# A helical minibinder against histidine-containing protein, step by step

The starting design is a 70-residue minibinder with three helices, which rests mainly its first two against a largely helical patch of the target, a histidine-containing protein.

Target sequence: MKCKVKLNTINDAGLFVAKCGEYKDVDIDYVYSRYTIDAKSIMGILSTSLDKECVVNFLSDDEKLCNQFKEDIRLWIVEE

Starting design: SLLMEKFKEHLYEAKYYKPNYEEYAKIVKKDAKRFFKKKKEDAEDKEEVEKEYEEFLKIFDEIVKEVLNQ

The predicted pose of the binder on its target:
Amino acid sequence: MKCKVKLNTINDAGLFVAKCGEYKDVDIDYVYSRYTIDAKSIMGILSTSLDKECVVNFLSDDEKLCNQFKEDIRLWIVEE
Amino acid sequence: SLLMEKFKEHLYEAKYYKPNYEEYAKIVKKDAKRFFKKKKEDAEDKEEVEKEYEEFLKIFDEIVKEVLNQ
């Protein structure tokens, strides 16, 4: 599952990374430009420019988990 | 550095929403170690990355000590 997000502040980045960490069995990629970063790494996320639209790739085929994750991060999702 | 400034802000903010700050600090330290290891492997100037990591650790330890002593 892929969606677009925008993390506007360091606090948003911290909360986003924490939420990603709750999904222990799912790899989550944060795609910044052409770089793929572990969405569970606070150092990785903070190393990017915040306030940019990035793609989050939730690497699961479990529809229930995907829907739960989308709900968990809904405040940072950017509609296309 | 910009990364260090953002990281400092995060560490101060995290005390307000992490239920166990000390345990969180251990997690962040491990994350930072992995981050700088990869950065060093990819870098042309490996010495510069090592200096950056040493500076990070100094600042990290100072802030965590400050937060835990409040």

Binder helix 1 runs from target L46 and S47, past target I10 and N11, to target G14 and L15. Helix 2 covers the stretch around target S41 and I42, and side chains from all three helices gather around target M43. All structures and outcomes here are computed, not measured: each change's effect is inferred from how a model rates the predicted interface.

Each step is compared with the incumbent, the best design up to that point. Replacements always refer to the binder.

## 1. K18M

K18M is predicted to improve binding, and the variant becomes the incumbent. This loop position only grazes target A18, whether it holds lysine or methionine. An uncharged side chain may suit that small nonpolar neighbour better, but the contacts show no clear cause.

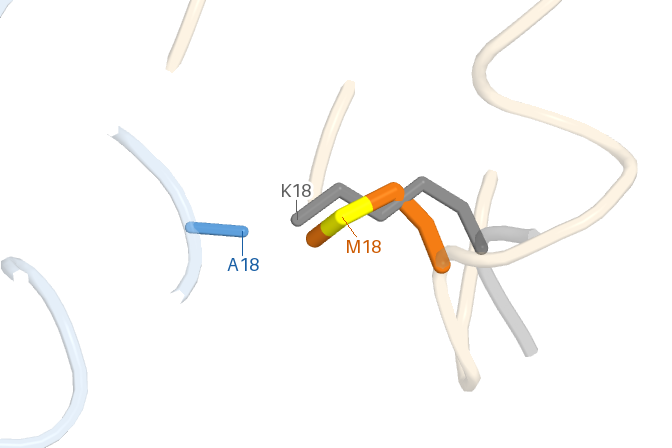
K18M beside target A18, with the old side chain in gray, the new one in orange and the target residue in blue. Here and below, any dashes link polar atoms that lie close in one sampled model; some don't hold up in repeat predictions, and the text doesn't count them.

## 2. E9Q/D42P

Predicted affinity rises with E9Q/D42P, and both replacements are carried forward. In helix 1, glutamine leans on target I10 as glutamate does, while binder position 42 lies in a loop with no lasting target contact. The pair removes negative charge and proline may stiffen the loop, but neither replacement can be credited alone.

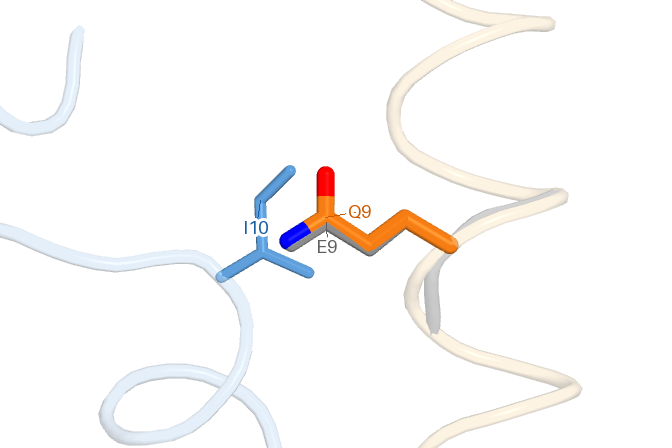
E9Q next to target I10.

## 3. H10I/E13L

H10I/E13L is predicted to be very harmful and is set aside. In helix 1, the new isoleucine keeps histidine's contacts with target I42 and L46 and adds target I10. Leucine still touches target N11 but cannot make glutamate's hydrogen bond to its backbone. That loss is a plausible cause, although either replacement could be responsible.

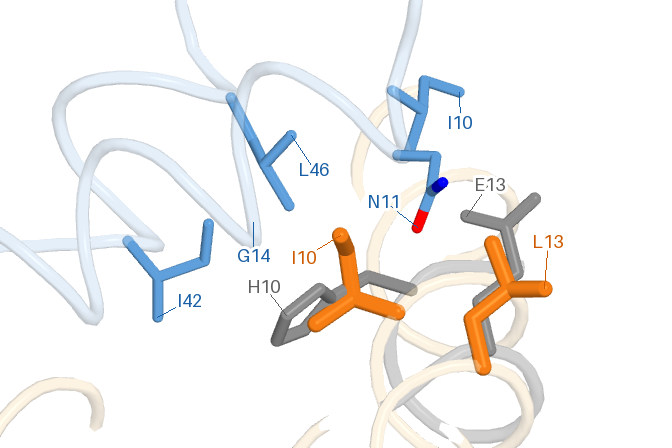
H10I/E13L among target I10, N11, G14, I42 and L46.

## 4. K6V

With K6V, predicted affinity falls sharply, so lysine stays. From helix 1, K6 lies against target I10 and hydrogen-bonds to the backbone of target L46 and T48. Valine touches target I10 and L46 but has no side-chain donor, which probably explains the drop. Binder E13 also loses its bond to target N11, and binder Y17 its contact with target G14.

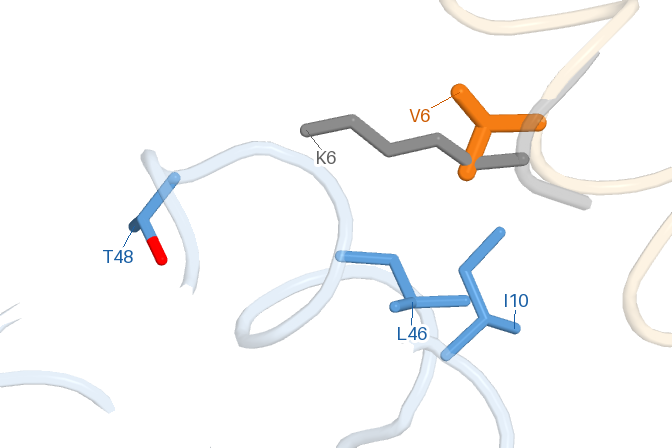
K6V with target I10, L46 and T48.

## 5. F35L

F35L is predicted to impair binding severely and is not kept. In the incumbent, this helix 2 ring spreads across target M43, G44 and S47. The leucine variant cannot be placed reliably, so its contacts are unknown. A broad, flat ring may cover the surface around a glycine better than a smaller, branched side chain can.

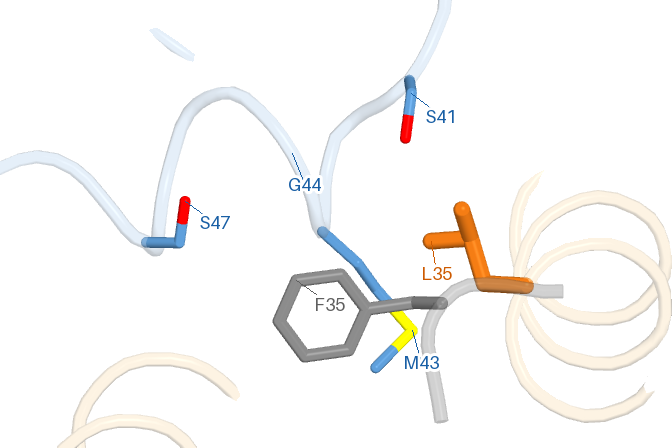
F35L near target S41, M43, G44 and S47.

## 6. L3K/F7G

The pair L3K/F7G is predicted to be strongly deleterious, and the incumbent stands. Near the start of helix 1, lysine keeps leucine's contact with target S47 but loses target L46, while glycine gives up the ring that meets target M43. Further along, contacts rearrange and binder E13 leaves target N11. Lost nonpolar cover is a likely cause, though the two effects cannot be separated.

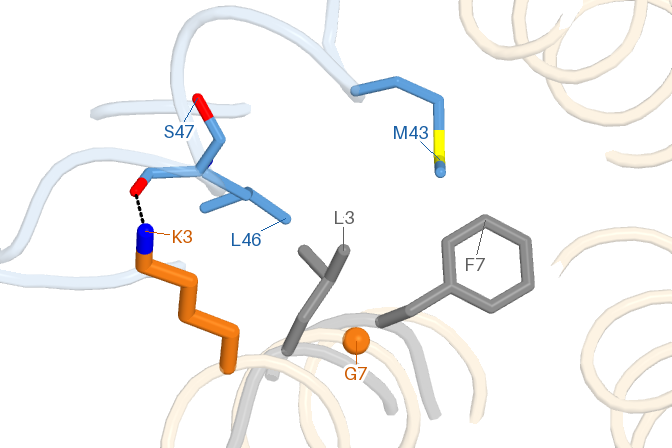
L3K/F7G facing target M43, L46 and S47.

## 7. K6N

K6N is predicted to be neutral, so the incumbent keeps lysine. Asparagine touches target I10 and L46 and retains the hydrogen bond to the L46 backbone, though not to target T48. Binder L2 and L3 gain contacts with target S49 and M43, respectively. Set beside valine, this suggests that donating a hydrogen bond matters more here than carrying a positive charge.

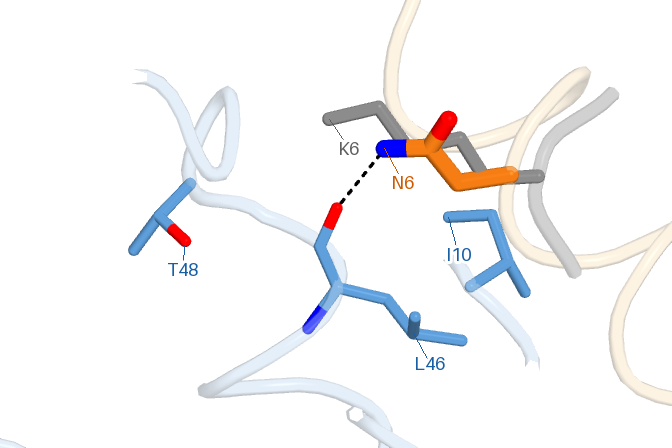
K6N with target I10, L46 and T48.

## 8. A32D

Predicted affinity falls steeply with A32D, which is discarded. The small helix 2 alanine sits directly against target M43, and the aspartate variant yields no trustworthy arrangement. A larger, charged group probably fits poorly in the nonpolar enclosure around that methionine.

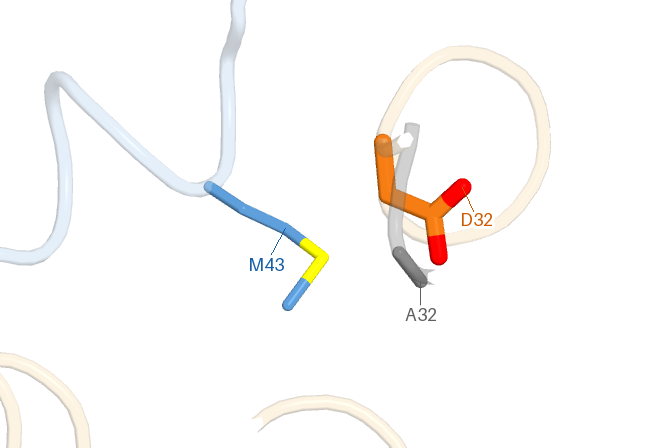
A32D beside target M43.

## 9. D31I

D31I is predicted to be highly damaging to binding, so aspartate remains. From helix 2, D31 touches target S41 and M43 and hydrogen-bonds to S41 and to the backbone of target I42 and M43. A carboxylate suits the start of a target helix, where backbone NH groups are exposed. Isoleucine cannot accept these bonds, which may be why its complex is not modelled with confidence.

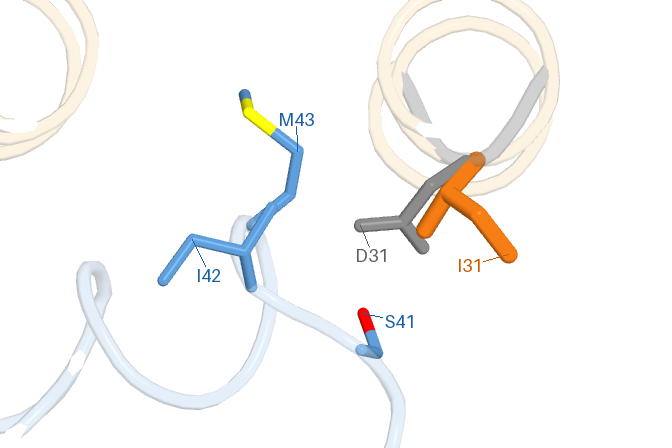
D31I, laid onto the earlier design's pose, with target S41, I42 and M43.

## 10. L3F

L3F is predicted to be harmless, but brings no gain and is not adopted. Phenylalanine preserves leucine's contacts with target L46 and S47 and also reaches target M43. This end of helix 1 seems to have room for either hydrophobic side chain, and an added contact need not mean a better design.

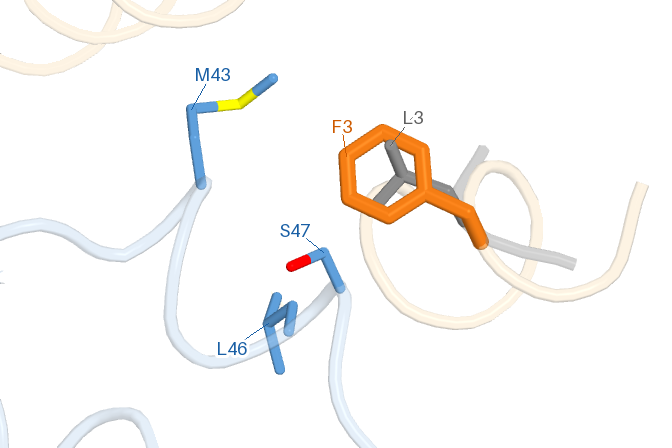
L3F facing target M43, L46 and S47.

## 11. K6E

K6E is predicted to impair binding greatly and is dropped. Glutamate still meets target I10, but the bonds to the target L46 and T48 backbone disappear, and binder E13 parts from target N11. Small contact gains elsewhere do not compensate. Like valine, glutamate has no donor to offer backbone carbonyls, so polarity alone appears insufficient.

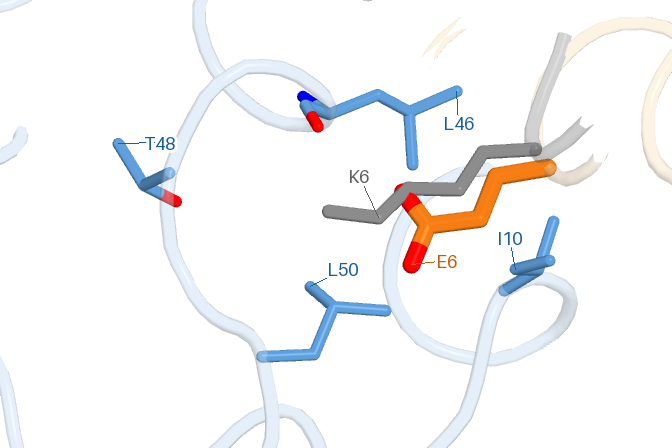
K6E among target I10, L46, T48 and L50.

## 12. F60S

F60S is predicted to be beneficial and joins the incumbent. Neither side chain at this helix 3 position keeps in touch with the target, although binder K6 gains a contact with target L46. The helices may settle a little differently, but the contacts give no direct explanation.

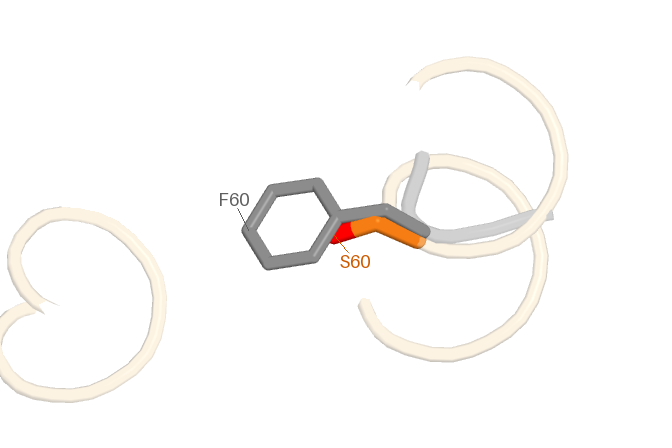
F60S, with no target residue close enough to be drawn.

## 13. K6F/Q9W

For K6F/Q9W, predicted affinity falls far below the incumbent's, and neither replacement is kept. Both original helix 1 residues touch target I10, and the variant's placement is uncertain. Phenylalanine cannot supply lysine's bonds to the target backbone, which fits the earlier results at position 6, but tryptophan's bulk may also contribute.

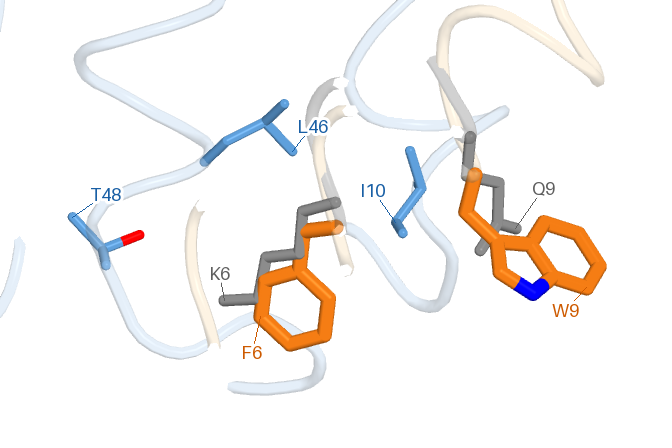
K6F/Q9W with target I10, L46 and T48.

## 14. Y24F

Y24F is predicted to be very harmful, so tyrosine stays. This helix 2 residue only brushes target I42, yet removing its hydroxyl leaves the complex without a dependable model. The hydroxyl might support the binder's own shape, but the contacts do not explain so large an effect.

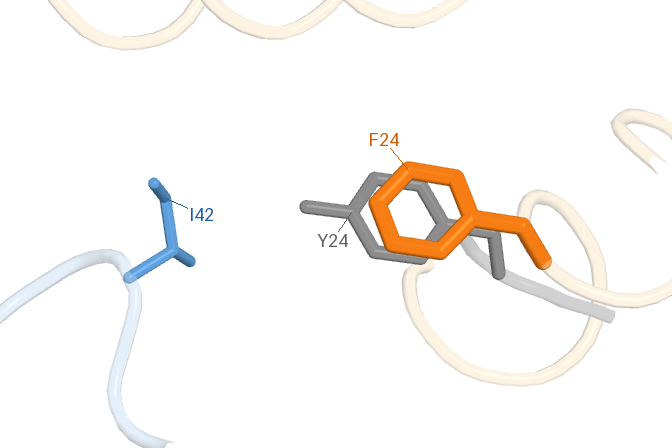
Y24F, superimposed on the earlier design's pose, near target I42.

## 15. D31F

D31F is predicted to be strongly deleterious and is set aside. No reliable binding geometry emerges for the variant. Like isoleucine, phenylalanine cannot reproduce aspartate's hydrogen bonds to target S41 and the backbone of target I42 and M43. Together, the two variants suggest that hydrophobic bulk is no substitute for this polar anchor.

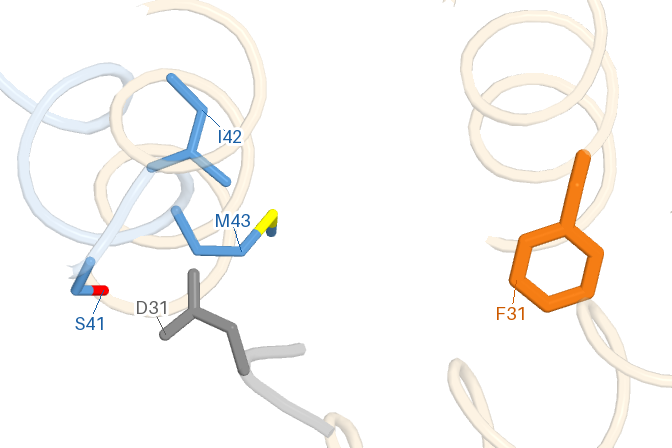
D31F, laid onto the earlier design's pose, with target S41, I42 and M43.

## 16. Q9E/H10L

Predicted affinity falls with Q9E/H10L, leaving the incumbent unchanged. Binder position 9 touches target I10 either way, and leucine adds target I10 to histidine's contacts with target I42 and L46. Among several shifts elsewhere, binder E13 loses its bond to target N11 and binder L3 leaves target S47. The cost could come from restoring the negative charge, removing histidine, or both.

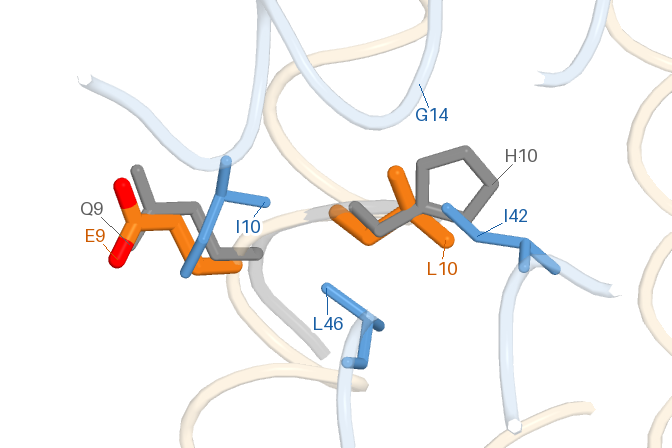
Q9E/H10L among target I10, G14, I42 and L46.

## 17. Q9I

Q9I is predicted to be neutral, and glutamine is retained. Both side chains rest against target I10. Their similar showing suggests that this helix 1 contact does not depend on glutamine's amide.

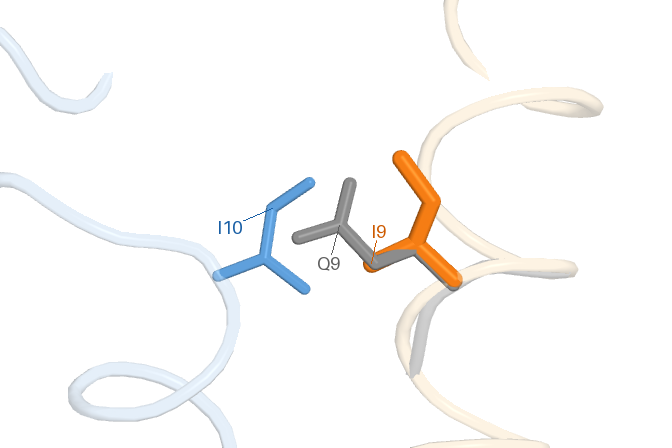
Q9I next to target I10.

## The final design and what the target favors

The best design in the series carries E9Q/K18M/D42P/F60S. It is predicted to bind far better than the start, and its interface is modelled with confidence.

Final sequence: SLLMEKFKQHLYEAKYYMPNYEEYAKIVKKDAKRFFKKKKEPAEDKEEVEKEYEEFLKISDEIVKEVLNQ

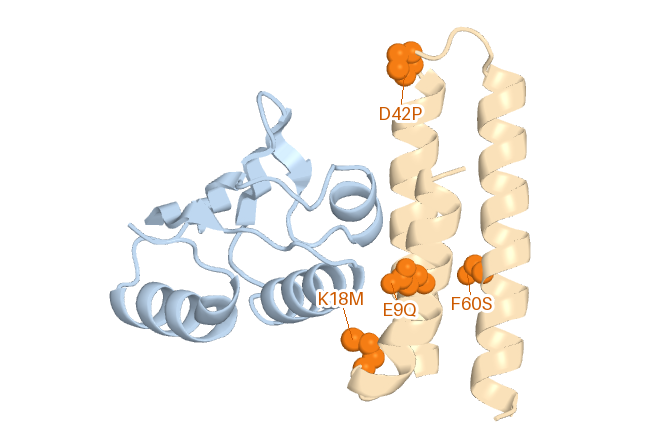
The whole final complex, with the target in pale blue, the binder in pale orange and the side chains that differ from the start as orange spheres.

The predictions favor a nonpolar enclosure for target M43, built from binder L3, F7, A32, F35, F36 and F56. Within it, they prefer phenylalanine to leucine at 35 and small alanine to charged aspartate at 32, while position 3 accepts leucine or phenylalanine. The case for F7 comes from a paired change, and that for F36 and F56 from contacts alone.

Around this centre, they favor side chains that hydrogen-bond to the target backbone. Binder position 31 calls for aspartate to meet target S41, I42 and M43, and position 6 for a donor, lysine or asparagine, to meet target L46. Binder H10, against target I42 and L46, and binder E13, bonded to target N11, also look worth keeping, though neither is changed alone.

The predicted gains come from the rim of the interface or outside it, and binder position 9 at the rim takes glutamine or isoleucine equally well. Sparse contact does not guarantee freedom, however, since binder Y24 appears to need its hydroxyl. Above all, the predictions argue against trading backbone hydrogen bonds for hydrophobic bulk, placing an acidic residue at binder position 6 or 32, and thinning the aromatic cover over target M43.